# An antibody Fv against a ribonuclease P protein

## The starting design and its site

The starting design was an antibody Fv set against the protein component of ribonuclease P from Cytophagales. All structures and binding outcomes described here were computed, and none was measured. Residues are numbered sequentially along each chain.

Target sequence: MFNFPVSERLKSKKIIKQLFSKGKDEFVFPLKVKFILHQTPSSVPPQVLFTVPKRNFKHAVDRNAIKRLLKEAYRLNKHLLKDKAGNYKIATIGFVYIAKEKLPFERIQRKTILIFERFNEKTS

Starting Fv: VH: QVQLQQSGTELVMPGASVKMSCKASGYIFRFRAMHWVKQRPGQGLEWIGSIEPFDLYTSHNEKFKGKATLTVDESSSTAYMQLSSLTSEDSAVYFCSRGDNRGHGLDYWGQGTSVTVSS VL: DIVLTQSPAILSVSPGERVSFSCRASQNIDSNLHWYQQRTNESPRLIIKYASELESGIPSRFSGSGSGTDFTLSINSVESEDIADYYCQQTYKTQPTFGGGTKLELK

Here is the predicted structure of the unmutated complex.
Amino acid sequence: MFNFPVSERLKSKKIIKQLFSKGKDEFVFPLKVKFILHQTPSSVPPQVLFTVPKRNFKHAVDRNAIKRLLKEAYRLNKHLLKDKAGNYKIATIGFVYIAKEKLPFERIQRKTILIFERFNEKTS
Amino acid sequence: QVQLQQSGTELVMPGASVKMSCKASGYIFRFRAMHWVKQRPGQGLEWIGSIEPFDLYTSHNEKFKGKATLTVDESSSTAYMQLSSLTSEDSAVYFCSRGDNRGHGLDYWGQGTSVTVSS
Amino acid sequence: DIVLTQSPAILSVSPGERVSFSCRASQNIDSNLHWYQQRTNESPRLIIKYASELESGIPSRFSGSGSGTDFTLSINSVESEDIADYYCQQTYKTQPTFGGGTKLELK
């Protein structure tokens, strides 16, 4: 039901570069989200990446723990990005964790949902 | 245009409670936190707490836990603060202010509600 | 709690003078420091965010600088409309705090 297959993970360096240089921004603390839209809505799910800046978290164990929380919040809520016809407007999405401390999953999930609802409001 | 319209002056007795309102317009109420700030006459600003209308998450300055209760009515885009067990220390102007989603400061402010606790 | 200490408590200046307001944090807050202006009988108004970003609609004579623990608000040529109380605020922690304020007055 709430799967998040490896095929949805963004790995292309070229596309990642485009996302951060040309992607649209949405901010809801502790998250900065960048995304690129399809030209027309598509049944293809978004390609997604998660970033936890080394400058804010020196230890890899902490960065990986936060990434797991970001991935889980996305996995449980990515259905909010699909319209009634089963199509997605977002082609590529990137999450950047901008807080300087680890926050509880519940707060991260609530802010993920809020970002998606704000996105849906802007594009309806 | 973003506007925060606060309820009027309150003159109350010690030990009573008061509930003041902050009506928001010009933005999507659900998407921004509402903050409350206290200012005693001739004194500085003191953060009371905030409420996120999206999910009703609240946060309080430790000094105001049990004193201030924050609520919202999304259908009317209105935030409320109730102060309980009033003393002369609670005589102040109380501001509502809209928080920035990025964790920045308070970008729009209401006109303030004056509360006077009289003997 | 993060304590913000503003100094001096009162600044007395003549029109056209340059003035600087100090805010010192009890610990490193990076650039998570914002400045507010409050004229008599008015609500506070955000003027500087993130230590140095001028808020829209605020005159360019206002500027902010600093990071870490020491922050400065400057007005390069004071005008009569700038007479107000000025407050700093940190948002580094989830419980924000304000400084005690500095009053700007005319000589």

The heavy chain's CDR-H1 and CDR-H2 lay along a helical stretch of the target from Arg107 to Glu121. CDR-H3 met target Phe27 and Phe29, while the light chain reached a target loop at Lys100.

## CDR-H3 and the heavy loops along the helix

The first design had aspartate in place of heavy Asn101, a CDR-H3 residue whose backbone hydrogen-bonded to that of target Phe29. The calculation disfavored it, and the starting design was kept. No reliable pose emerged, and the old contact offered no explanation, since aspartate has the same backbone.

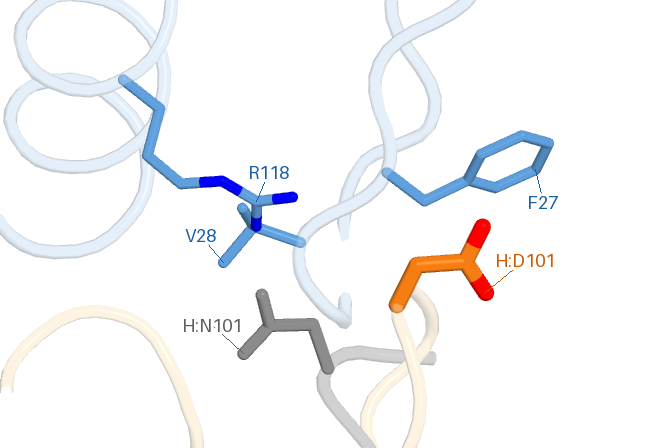
Aspartate in place of heavy Asn101 near target Phe27, Val28 and Arg118, with the old side chain gray, the new one orange and target residues blue. These views use one predicted model apiece and draw its polar contacts as dashes; some don't hold up in repeat predictions, and the text doesn't count them.

Next came threonine in place of heavy Asp55, which lay against target Arg110 from CDR-H2 and formed a salt bridge with it. This design was strongly disfavored and could not be placed with confidence. Removing a negative charge from a basic stretch of helix was the likely cause.

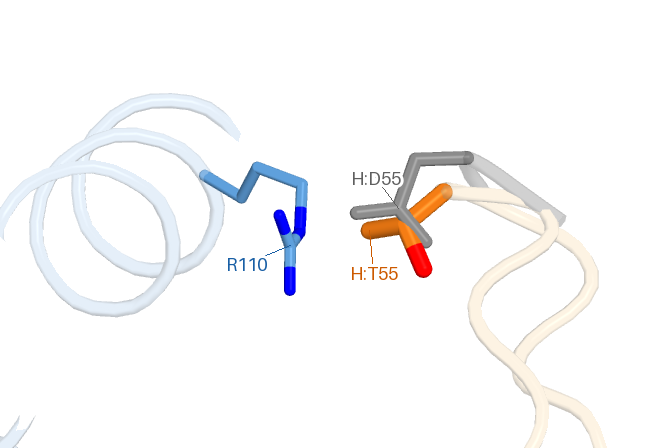
Threonine in place of heavy Asp55, overlaid on the earlier pose beside target Arg110.

Alanine in place of heavy Arg102 shortened a CDR-H3 side chain that rested on target Phe27. The calculation had no real preference, so arginine stayed. Alanine still touched Phe27 and added a backbone hydrogen bond to it, while light Asp30 gained a salt bridge with target Arg55. The long side chain seemed dispensable in this setting.

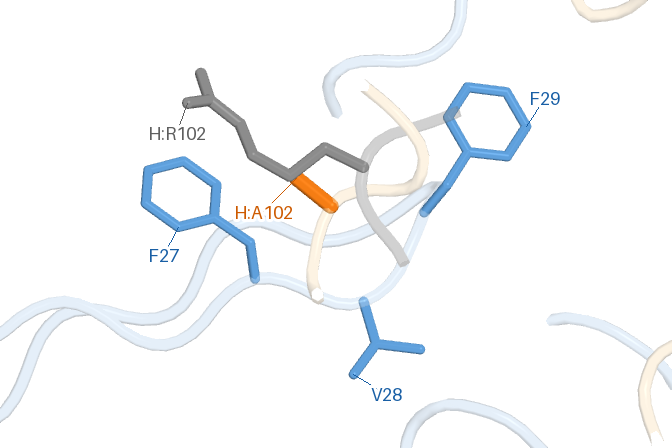
Alanine in place of heavy Arg102, with target Phe27, Val28 and Phe29.

Another design put tryptophan in place of heavy Phe31, the CDR-H1 ring that packed against target Leu114, Glu117, Arg118 and Glu121. It was favored by the calculation and became the best design so far, so tryptophan was carried forward. The new ring lay on Leu114, Arg118 and Glu121, and heavy Glu52 gained a salt bridge with target Arg107. The broader ring probably gave better cover to the leucine and the nonpolar stems of its charged neighbors.

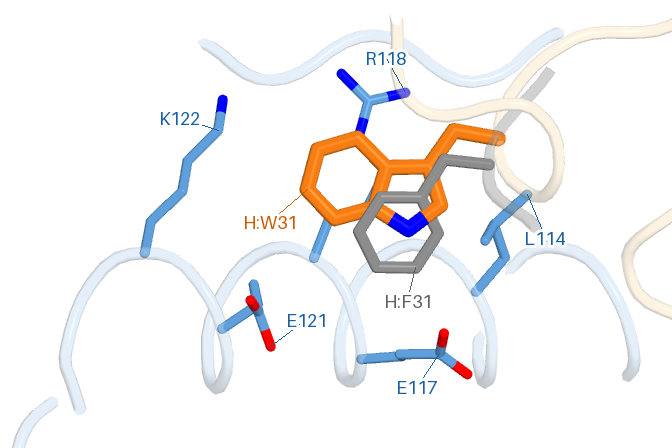
Tryptophan in place of heavy Phe31, with target Leu114, Glu117, Arg118, Glu121 and Lys122.

## The Lys100 loop and the helix face

Aspartate in place of light Asn32 changed a CDR-L1 residue that only grazed target Lys100. The design was neither favored nor disfavored, and the mutation was not kept. Aspartate formed a salt bridge with Lys100, but heavy Asn101 lost a hydrogen bond it had been making to target Arg118. The gain and loss may have offset each other.

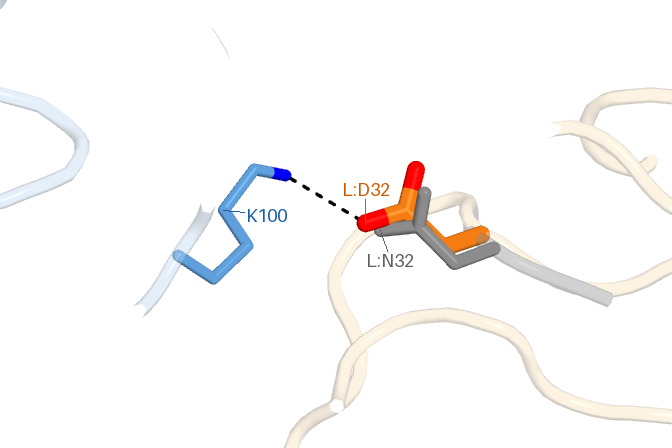
Aspartate in place of light Asn32, next to target Lys100.

In CDR-H2, arginine was tried in place of heavy Tyr57, whose ring lay against target Arg107. The calculation came down heavily against it and gave no dependable pose. An aromatic face suits an arginine neighbor, whereas a second positive charge probably repelled it.

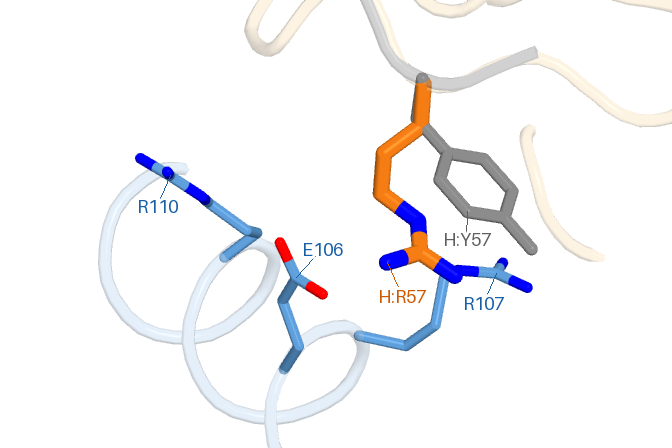
Arginine in place of heavy Tyr57, overlaid on the earlier pose with target Glu106, Arg107 and Arg110.

Asparagine in place of light Asp30 altered the CDR-L1 residue that formed a salt bridge with target Lys100. This was disfavored by a wide margin, and the Fv's position became uncertain. The two side chains are almost the same size, which pointed to the lost charge as the cause.

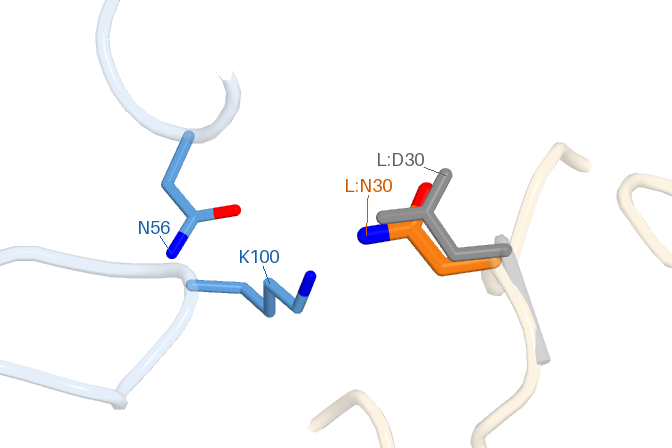
Asparagine in place of light Asp30, overlaid on the earlier pose with target Asn56 and Lys100.

The next design had valine in place of heavy Trp31, which covered target Leu114, Arg118 and Glu121. It was strongly disfavored, with no trustworthy pose. Valine is hydrophobic but was probably too small to span the patch, consistent with the predicted order of tryptophan, then phenylalanine, then valine.

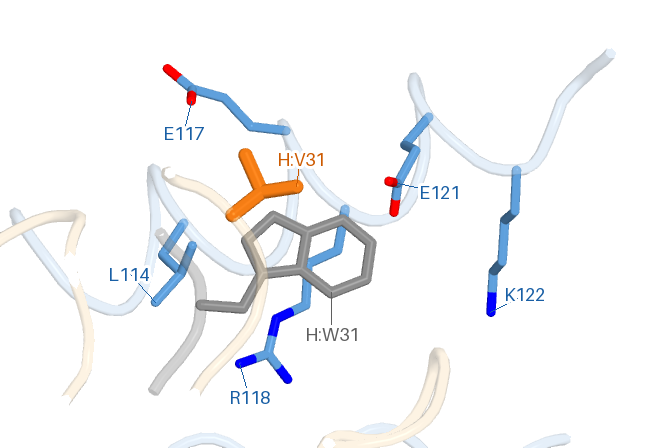
Valine in place of heavy Trp31, with target Leu114, Glu117, Arg118, Glu121 and Lys122.

In CDR-L3, arginine went in place of light Tyr92, which rested against target Lys100. The calculation disfavored the result. Arginine still packed against the lysine, but pairing two positive side chains was presumably less suitable than offering it a neutral ring.

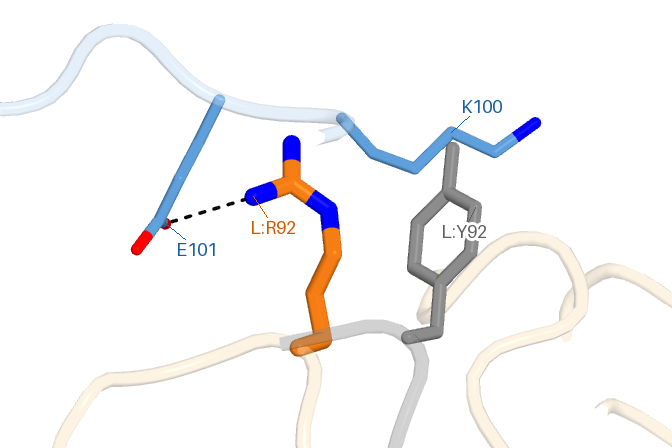
Arginine in place of light Tyr92, with target Lys100 and Glu101.

## The heavy chain at Arg110, Phe27 and Glu117

Tryptophan in place of heavy Asp55 changed a residue that, in the best design so far, packed against target Arg110. The design was heavily disfavored and yielded no convincing pose. Like threonine, tryptophan lacked the negative charge, and its bulk may also have crowded the helix.

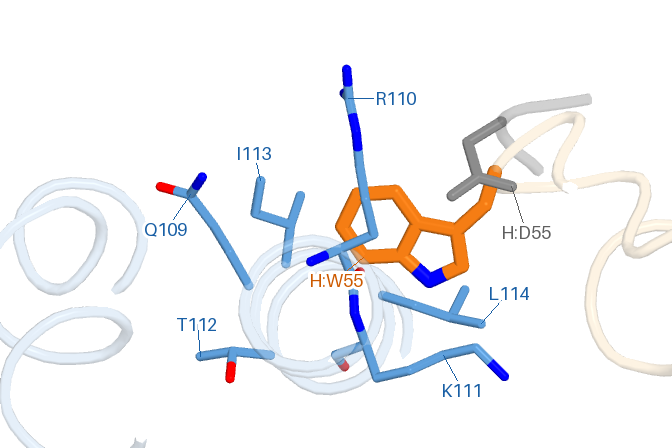
Tryptophan in place of heavy Asp55, overlaid on the earlier pose with target Gln109 through Leu114.

Asparagine was then tried in place of heavy Arg102, still lying against target Phe27. The calculation strongly disfavored it and left the pose unresolved. The contacts did not explain this, because alanine had been tolerated here, although that was before Trp31 was introduced.

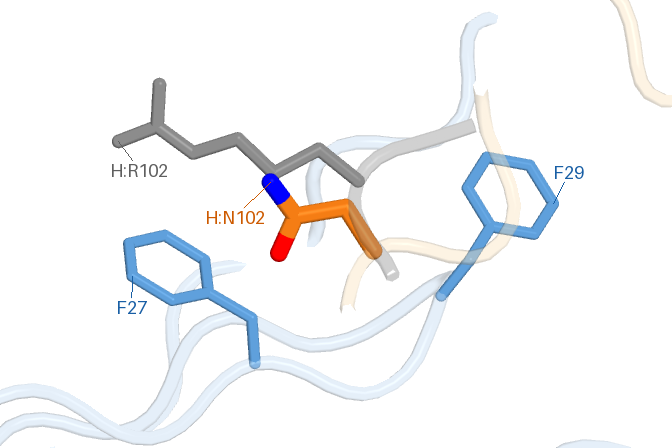
Asparagine in place of heavy Arg102, with target Phe27 and Phe29.

Glutamate in place of heavy Arg30 reversed the charge of a CDR-H1 residue that packed against target Glu117 and formed a salt bridge with it. This too was disfavored by a large margin, and no firm pose was found. An attractive pair had probably become a repulsive one at this acidic spot on the helix.

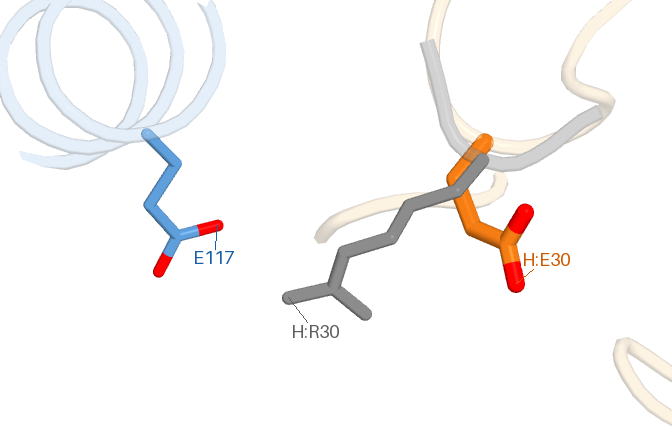
Glutamate in place of heavy Arg30, beside target Glu117.

## CDR-H2 against the helix

Glutamate in place of heavy Asp55 lengthened the side chain touching target Arg110 by one carbon. It was disfavored by the calculation, though less severely than tryptophan. Glutamate packed against target Arg110 and Lys111 and formed a salt bridge with Lys111, while heavy Phe54 gained a backbone hydrogen bond to Arg110. These added contacts did not account for the decline, but keeping the charge may have preserved the pose while the longer chain fitted less well.

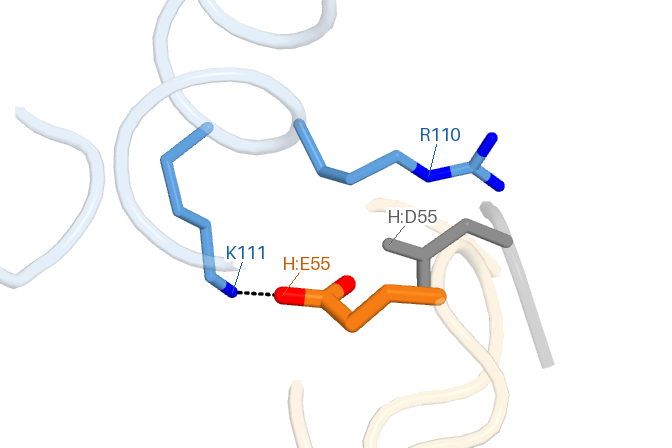
Glutamate in place of heavy Asp55, with target Arg110 and Lys111.

Tyrosine in place of heavy Phe54 added a hydroxyl to the ring that sat on target Arg110, Ile113 and Leu114. The calculation strongly disfavored this design and could not settle on a pose. The largely nonpolar patch may have offered the hydroxyl neither room nor a partner.

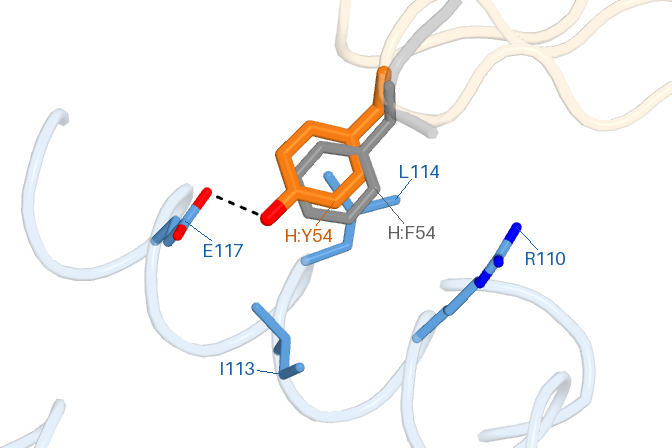
Tyrosine in place of heavy Phe54, with target Arg110, Ile113, Leu114 and Glu117.

Leucine in place of heavy Phe54 presented an aliphatic side chain to the same three target residues. It was also heavily disfavored, again without a reliable pose. Taken with tyrosine, this suggested that the patch needed a flat, wholly nonpolar ring.

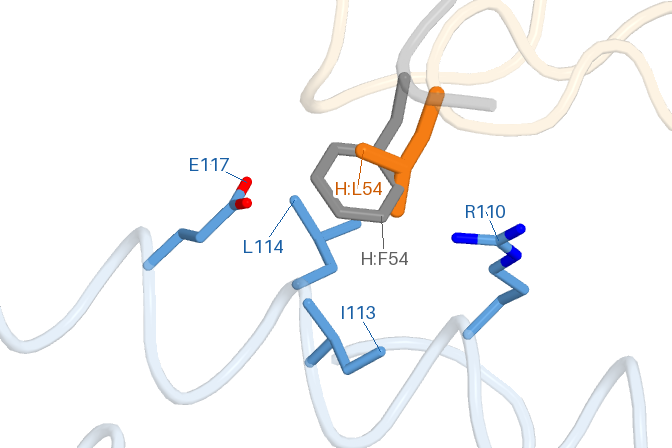
Leucine in place of heavy Phe54, with target Arg110, Ile113, Leu114 and Glu117.

Another design had asparagine in place of heavy Asp55, the residue against target Arg110. The calculation disfavored it sharply, and its placement was uncertain. Asparagine nearly matches aspartate in shape, so this was the clearest sign that charge mattered here. Every neutral replacement had lost the pose, and only glutamate had kept one.

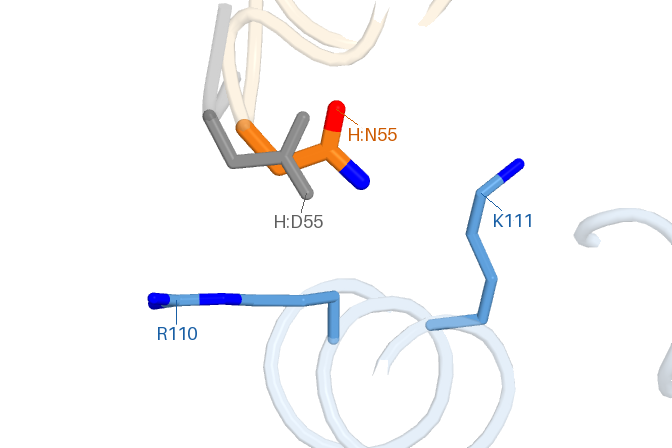
Asparagine in place of heavy Asp55, overlaid on the earlier pose with target Arg110 and Lys111.

## CDR-H3 between Phe27 and Arg118

Aspartate in place of heavy Asn101 was tried again, now with Trp31 present. Here the asparagine packed against target Phe27, kept its backbone hydrogen bond with Phe29 and also hydrogen-bonded to Arg118. This time the calculation favored the mutation, and it was carried forward. Aspartate retained both phenylalanine contacts and made a salt bridge with Arg118. The two attempts differed only at heavy position 31, so tryptophan may have settled the interface in a way that let the new charge pair with Arg118.

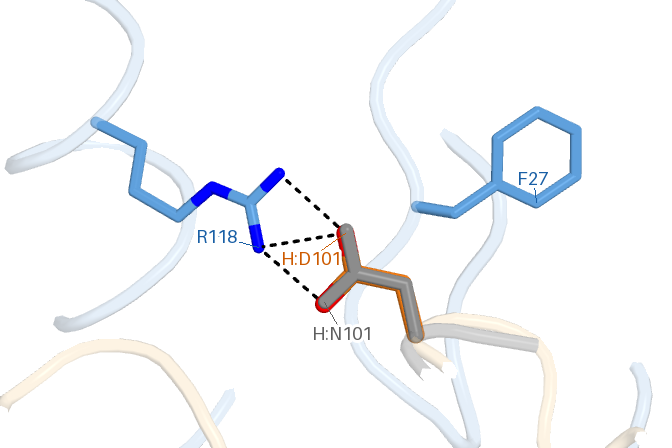
Aspartate in place of heavy Asn101, with target Phe27 and Arg118.

## The resulting complex

The best design overall had tryptophan in place of heavy Phe31 and aspartate in place of heavy Asn101.

Final Fv: VH: QVQLQQSGTELVMPGASVKMSCKASGYIFRWRAMHWVKQRPGQGLEWIGSIEPFDLYTSHNEKFKGKATLTVDESSSTAYMQLSSLTSEDSAVYFCSRGDDRGHGLDYWGQGTSVTVSS VL: DIVLTQSPAILSVSPGERVSFSCRASQNIDSNLHWYQQRTNESPRLIIKYASELESGIPSRFSGSGSGTDFTLSINSVESEDIADYYCQQTYKTQPTFGGGTKLELK

The calculation strongly favored it over the start, although the predicted interface was only moderately confident. Heavy Trp31 now hydrogen-bonded to target Glu117 and packed against Arg118, Glu121 and Lys122. Heavy Asp55 formed salt bridges with target Arg107 and Arg110, and heavy Glu52 with Arg107 and Lys111. Heavy Arg32 sat close to the like charge of target Arg118, but neither it nor Glu52 was ever mutated.

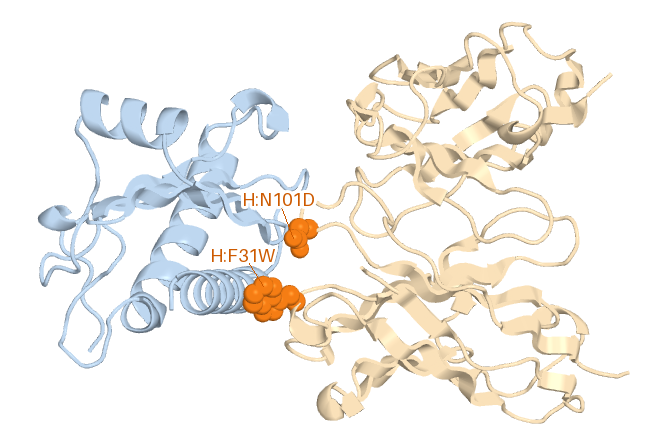
The whole final complex, with the target pale blue, the Fv pale orange and side chains that differ from the start as orange spheres.

## What the target wants from a binder

Along the helix, the predictions favored aromatic rings flanked by matched charges. The rings were tryptophan at heavy 31 by target Arg118 and Glu121, phenylalanine at heavy 54 on Ile113 and Leu114, and tyrosine at heavy 57 against Arg107. The charges were aspartate at heavy 55 for target Arg110, arginine at heavy 30 for Glu117 and, with Trp31 present, aspartate at heavy 101 for Arg118. Around target Lys100, they favored keeping aspartate at light 30 and tyrosine at light 92.

The predictions argued against neutralizing heavy Asp55 or light Asp30, putting arginine against target Arg107 or Lys100, and facing Glu117 with an acid. They also disfavored smaller aliphatic side chains at heavy 31 and 54, a hydroxyl on the ring at heavy 54, and asparagine at heavy 102. A new salt bridge alone did not ensure better predicted binding, as its value appeared to depend on side-chain length and on the residues around it.